Mutating a minibinder against a bacterial DUF2007 protein

The target was a bacterial DUF2007 domain-containing protein.

Target sequence: MNWRILAEDEQKVSEELVAVAVAYDDITAKLVQTYLIDHRVLTFTPEAPQVPLYPSIPQPIFIWVPLRKREEAVALLQELALNWAQEEAEEHA

Starting minibinder: MRLRRRRRAQRRNLERFLEEILRELEEFEKEVEREIKKGGGGHHPPPSPEDVEDMFVDLFRRYRIESLKQFSIATDLFLRYYLAFLRLRRRLR

Co-folded model of the target and the binder:
Amino acid sequence: MNWRILAEDEQKVSEELVAVAVAYDDITAKLVQTYLIDHRVLTFTPEAPQVPLYPSIPQPIFIWVPLRKREEAVALLQELALNWAQEEAEEHA
Amino acid sequence: MRLRRRRRAQRRNLERFLEEILRELEEFEKEVEREIKKGGGGHHPPPSPEDVEDMFVDLFRRYRIESLKQFSIATDLFLRYYLAFLRLRRRLR
């Protein structure tokens, strides 16, 4: 997996938004965001660079949600992580 | 050509998505201006943050933006609108 759920002490809050996850490439970030949106959780990536400076260097992409949706988002992402790990194990089995 | 047709269809989806966002933002701005001119003491409550979130979620799910760059642009526009809405809503309370 090229993304993870942020630990509680990493979940920064700003202007009623909270960072709940980090991804290390654009494709993964979009997949995570799309999963949240499909389950009716709006998401944002306010720190994503507009133009990559070094395309070969992974850049963290923090995924933010409304603070009101923090617990729901984390629960959804925990389910996504379990499904992701199961799919990877089946491909290697 | 099938590839040319597919890229044209994807571009039209983004254009429609952006037009819908701009339309919704324009309507919301007009509503807020009316509430401010009334002195904020109107009998109709402003839209809740959840109402705005649901509107944007519905737009994202309807138009399904496939381009990573266009997806990032769309979420940035939502963030700018959403933060402005939250700041204005605090002044109305």

All structures here were computed rather than measured, so every effect on binding is a prediction.

The first trial changed Val57 to Thr in the binder's second helix. The predicted verdict was an equivalent binder. Threonine is branched like valine and similar in size, and it rested against the same target residues, Arg40 and Leu42. The starting design remained the baseline.

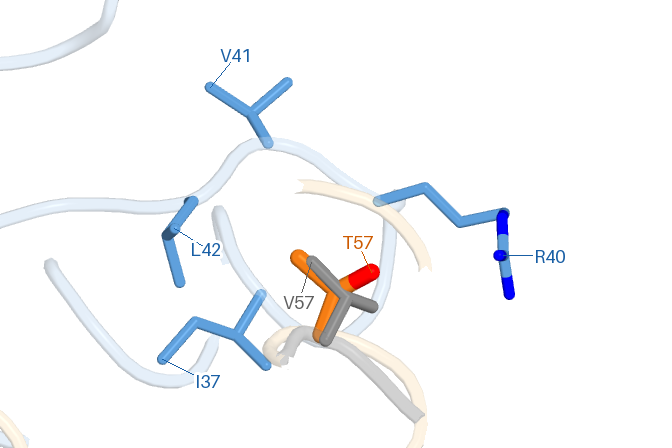
Val57 to Thr near the target's Arg40 and Leu42, with the old side chain in gray, the new one in orange and target residues in blue. Throughout, dashed lines are the polar contacts of just the one model drawn; the discussion ignores those that don't recur across predictions.

The next trial combined Glu50 to Pro, Leu86 to Phe and Arg87 to Trp. Against the baseline, predicted binding was far weaker, with no reliable placement on the target. Glu50 and Arg87 had formed salt bridges with the target's Arg68 and Glu15, while Leu86 had touched its Glu16. Lost charge pairs or a proline in the second helix could have been responsible. The mutations were dropped.

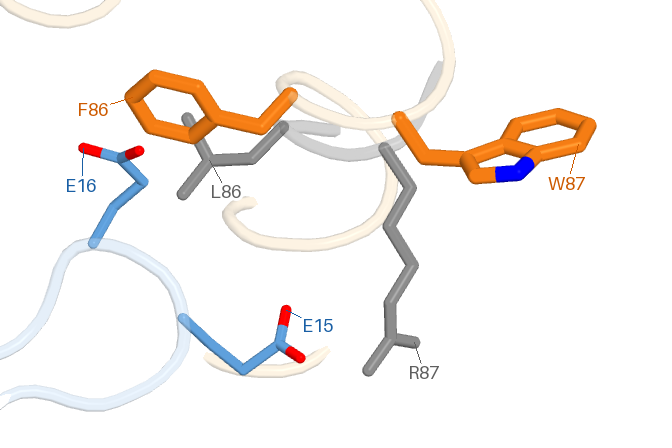
Leu86 to Phe and Arg87 to Trp, with the target's Glu15 and Glu16.

With Arg61 to Lys and Arg87 to Lys, modeled binding improved. Arg61 had sat near a like charge, the target's Arg40. Lys61 did too, but it also lay against the target's Asp38 and hydrogen bonded to that residue's backbone. Lys87, in the third helix, gave up the salt bridge to Glu15. Elsewhere, the binder's Phe78 reached the target's Phe44, while Val57 and Phe60 slipped off its Leu42. Neither mutation could be credited alone, and both entered the baseline.

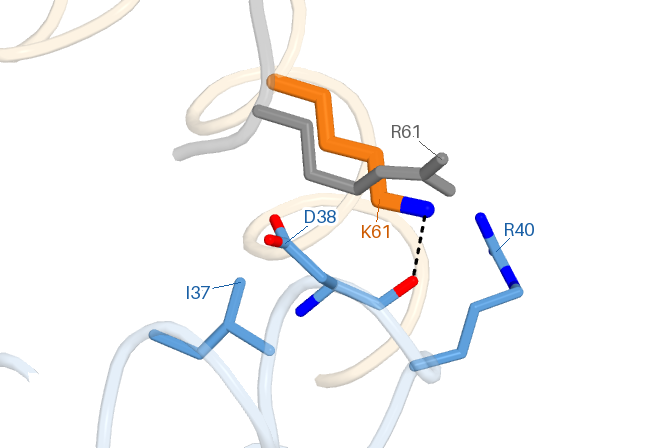
Arg61 to Lys, with the target's Ile37, Asp38 and Arg40.

Following Ser72 to Lys in the third helix, predicted affinity increased. Serine had made no lasting contact, whereas lysine touched the target's Ala48 and donated a hydrogen bond to the backbone of its Thr45. The longer side chain apparently brought this target loop within reach. The mutation was kept.

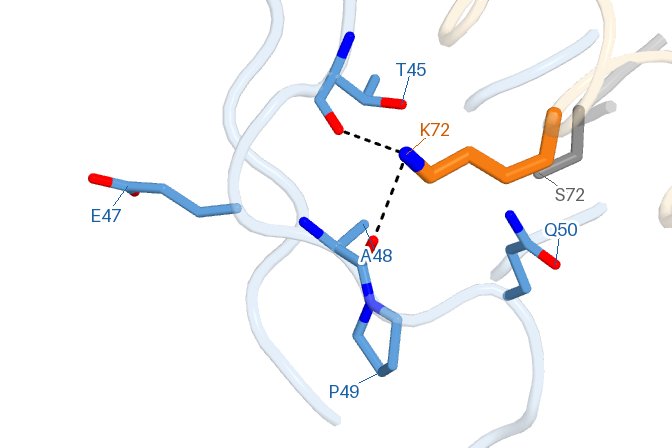
Ser72 to Lys, with the target's Thr45, Glu47 and Ala48.

Glu66 to Leu, Lys72 to Ile and Leu79 to Ala came next. The computed verdict was a badly impaired binder with no convincing bound arrangement. Glu66, in a binder loop, had only grazed the target's Lys30. The likelier costs were that isoleucine could not supply Lys72's hydrogen bond and that alanine offered much less surface than Leu79 had laid on the target's Phe44 and Pro46. The baseline stood.

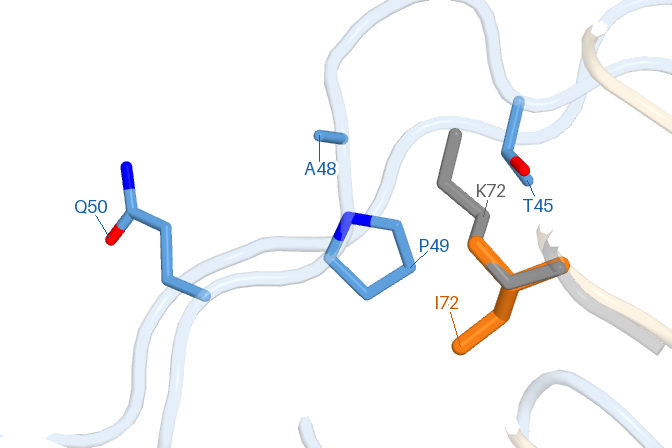
Lys72 to Ile, with the target's Thr45, Ala48 and Pro49.

Another trial joined Val52 to Ala, Thr75 to Asn and Leu79 to Phe. Predicted binding was stronger than the baseline's. Position 52 made no stable contact either way. In the third helix, Thr75 had only brushed the target, but the amide of Asn75 hydrogen bonded to the target's Gln33 and to both the side chain and backbone of Thr45. The larger Phe79 retained the target's Phe44 and Pro46 and added Leu17 and Thr45. The binder's Lys72 traded its hydrogen bond for a salt bridge with the target's Asp26, and Lys61 exchanged its own for contact with Ile37. The mutations were carried forward together, their separate shares unknown.

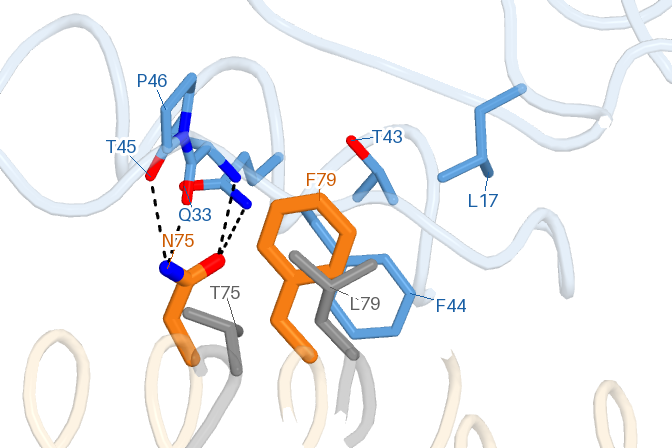
Leu79 to Phe and Thr75 to Asn, with the target's Leu17, Gln33, Phe44, Thr45 and Pro46.

With Phe78 to Ile, binding was predicted to worsen. Isoleucine still met the target's Phe44, but one turn away the binder's Asn75 lost a hydrogen bond to Thr45 and picked up one to the backbone of Thr43. A flat ring may have seated this helix better than a branched side chain. Phe78 stayed.

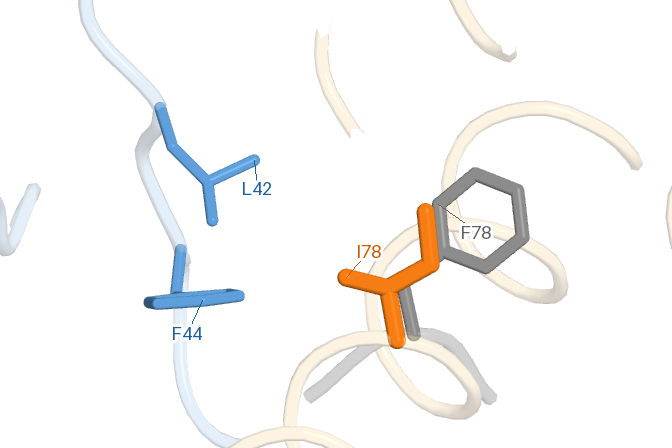
Phe78 to Ile, with the target's Leu42 and Phe44.

After Val57 to Ala and Phe79 to Glu, modeled affinity decreased. Ala57 kept the target's Leu42 but no longer reached Arg40. Glu79 touched only Phe44, giving up Leu17, Thr45 and Pro46, and a carboxylate probably suited that largely nonpolar patch poorly. The salt bridge from the binder's Glu50 to the target's Arg68 also disappeared. Neither mutation was retained.

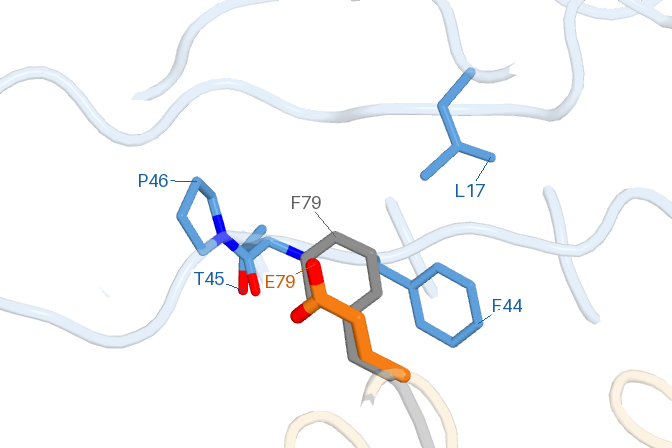
Phe79 to Glu, with the target's Leu17, Phe44, Thr45 and Pro46.

Glu50 to Tyr was then paired with Ser67 to Tyr. The prediction was a severely impaired binder that found no dependable position. Tyrosine could not replace Glu50's charge pairing with the target's Arg68, and it added bulk in the binder loop where Ser67 had just skimmed the target's Lys30. Either could have mattered, and both were discarded.

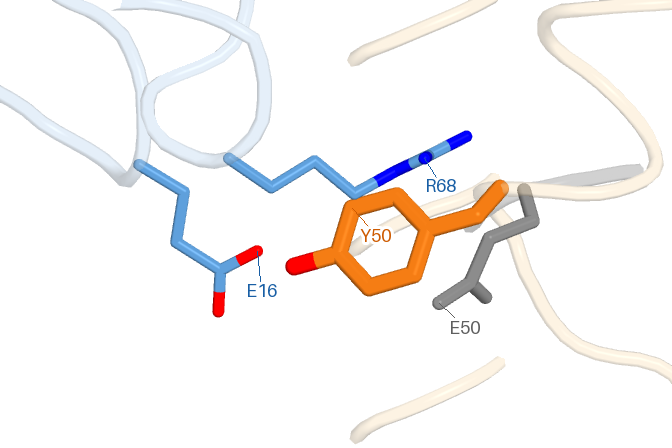
Glu50 to Tyr, with the target's Glu16 and Arg68.

Phe60 to Leu, in the second helix, gave weaker computed binding than the baseline. Phenylalanine had spanned the target's Ile37, Leu42 and Phe44, while leucine reached only Ile37. The binder's Asn75 also lost hydrogen bonds to Gln33 and Thr45, though it gained one to Thr43's backbone. This hydrophobic surface seemed to need the larger side chain, and Phe60 remained.

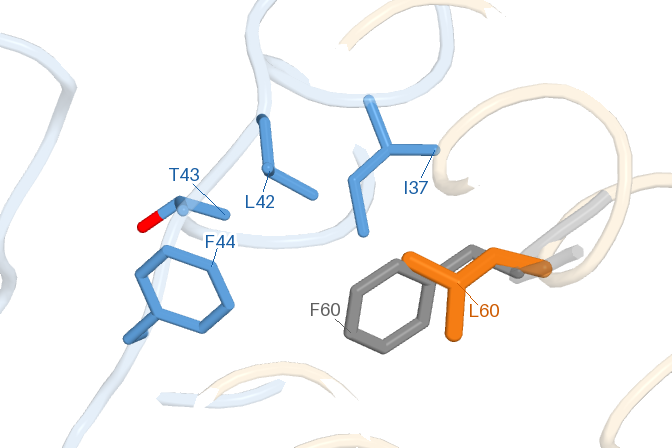
Phe60 to Leu, with the target's Ile37, Leu42 and Phe44.

With Ile65 to Leu, predicted binding held. Both isomers sat in the binder loop and made only glancing contact with the target's Lys30. The binder's Phe78 lost touch with Phe44, at no evident cost. The baseline was unchanged.

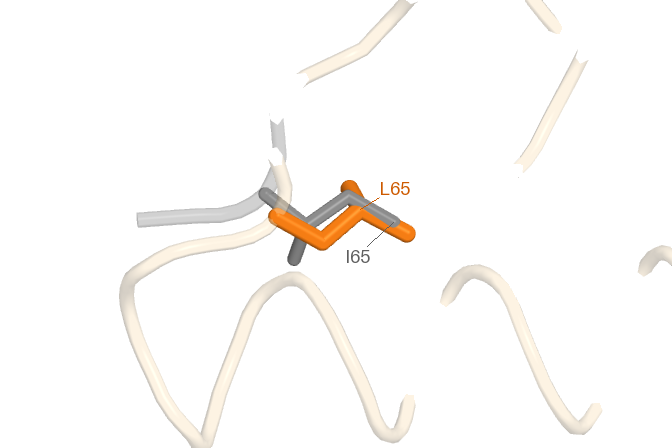
Ile65 to Leu, with no target residue close enough to be drawn.

Following Glu53 to Trp, Ile65 to Asp and Leu68 to Lys, expected affinity fell sharply, and the complex could not be modeled with confidence. The binder's Glu53 had lain against the target's Leu42 and Pro66 while pairing with Arg68, a salt bridge tryptophan could not make. The other mutations put charges where Ile65 had grazed the target's Lys30 and where Leu68 had covered Asp26 and Lys30, possibly adding repulsion in the case of lysine. None was kept.

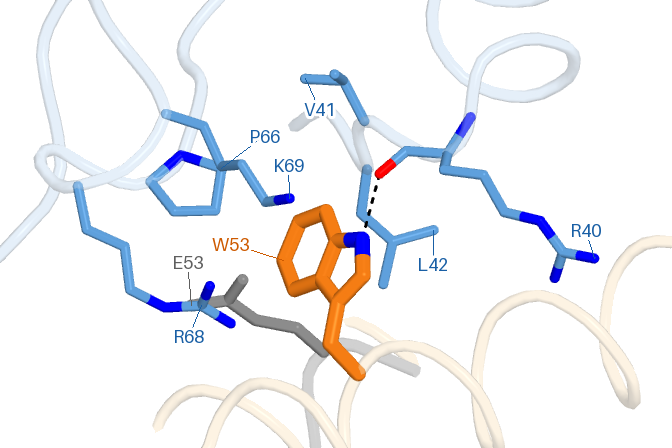
Glu53 to Trp, with the target's Leu42, Pro66 and Arg68.

For Asn75 to Met, the modeled verdict was a much poorer binder. Methionine lay against the target's Phe44 but made none of asparagine's hydrogen bonds to Gln33 and Thr45. As a lone mutation, it offered good evidence that nonpolar contact could not replace those bonds. Asn75 was retained.

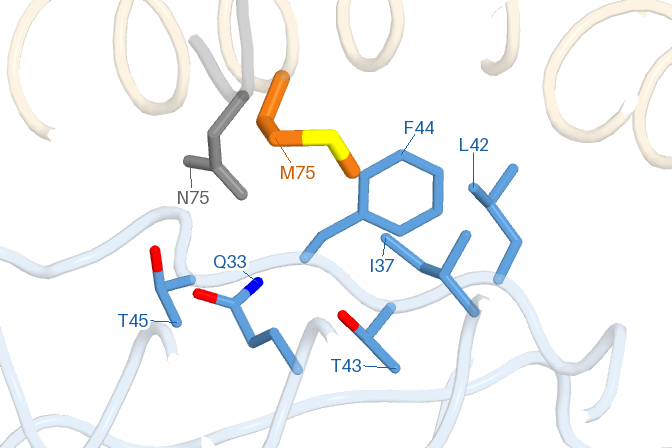
Asn75 to Met, with the target's Gln33, Phe44 and Thr45.

Glu53 to Leu together with Asn75 to Asp was predicted to bind far more weakly than the baseline, and no trustworthy complex emerged. Leucine removed the charge facing the target's Arg68. Aspartate matched asparagine's shape, but it lacked the amide's hydrogen bond donor and brought a negative charge near the target's Glu47. The two effects could not be separated, and the pair was set aside.

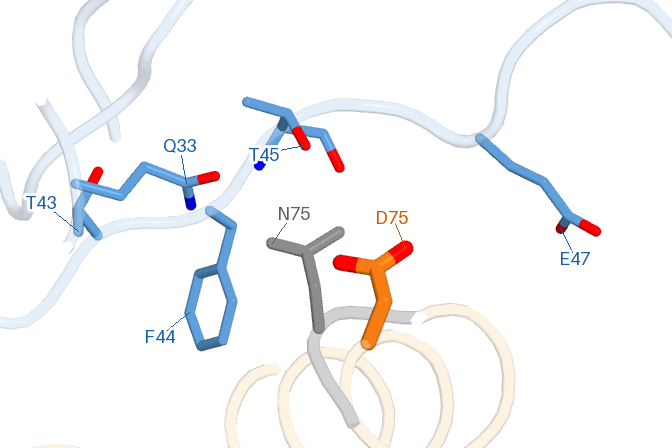
Asn75 to Asp, laid onto the earlier design's pose, with the target's Gln33, Thr45 and Glu47.

With Glu53 to Phe, computed binding worsened greatly, again leaving the binder's placement uncertain. Here a change at position 53 was enough by itself. Although the target's Leu42 and Pro66 offered nonpolar surface, every hydrophobic replacement tried had been part of a much weaker prediction, suggesting that the salt bridge to Arg68 mattered more. Glu53 stayed.

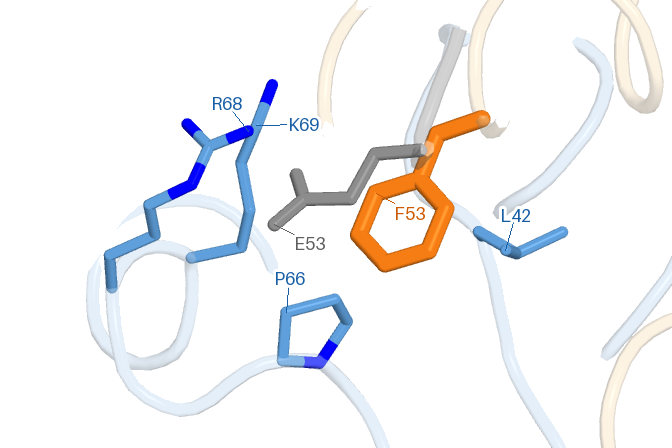
Glu53 to Phe, with the target's Leu42, Pro66 and Arg68.

After Glu50 to Arg, Leu68 to Tyr and Asn75 to Gln, predicted affinity decreased. Arg50 still touched the target's Arg68, but it lost the salt bridge and sat near the positive Lys69. The binder's Tyr68 kept leucine's contacts with Asp26 and Lys30, while Lys72 lost its salt bridge to Asp26. Gln75 hydrogen bonded to the target's Gln33, Thr43 and Thr45, so the lost charge pairs seemed the more plausible cause, though nothing isolated them. The mutations were not adopted.

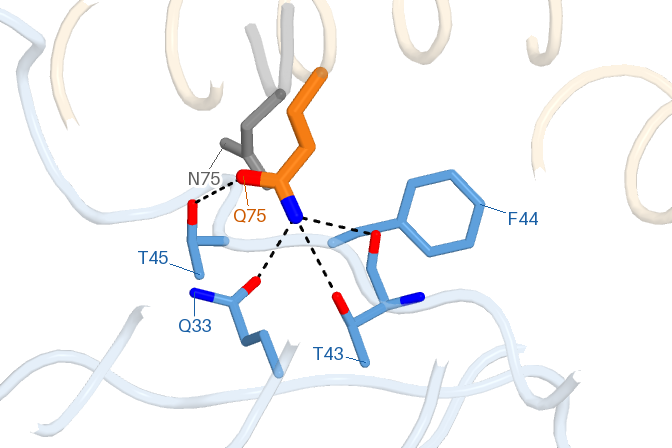
Asn75 to Gln, with the target's Gln33, Thr43, Phe44 and Thr45.

The best design overall carried Val52 to Ala, Arg61 to Lys, Ser72 to Lys, Thr75 to Asn, Leu79 to Phe and Arg87 to Lys. It had a confidently modeled interface and was predicted to bind far better than the starting design.

Final sequence: MRLRRRRRAQRRNLERFLEEILRELEEFEKEVEREIKKGGGGHHPPPSPEDAEDMFVDLFKRYRIESLKQFKIANDLFFRYYLAFLKLRRRLR

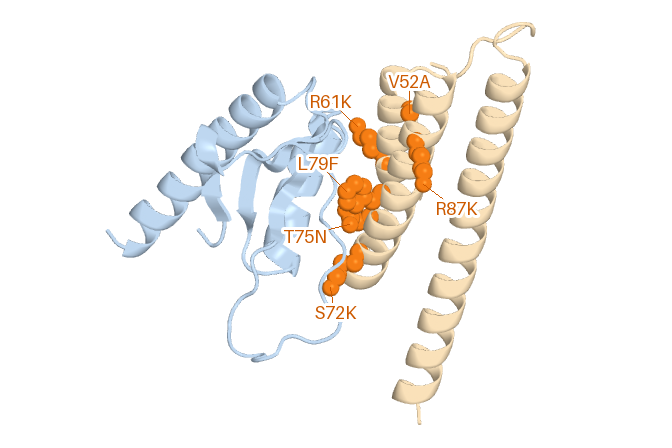
The whole final complex, with the target in pale blue, the binder in pale orange and side chains that differ from the start as orange spheres.

For this target, the predictions favored an aromatic core with well-placed polar groups around it. The binder's Phe60, Phe78 and Phe79 covered the target's Phe44 and the nearby Leu17, Ile37, Leu42 and Pro46, supported by Phe56, Phe71 and Tyr82, which were never varied. Binder position 75 favored an amide able to hydrogen bond with the target's Gln33 and Thr45, and position 72 did better with lysine, which ended up paired with Asp26. Acidic residues suited the target's arginines: Glu53 and, less certainly, Glu50 faced Arg68, while the untested Asp54 and Asp58 faced Arg40. Binder positions 57 and 65 tolerated conservative swaps. The predictions argued against shrinking the rings at 60 and 78, placing a hydrophobic residue at 53 or 75 and, on evidence from combined mutations only, removing the negative charge at 50 or putting a small or acidic residue at 79.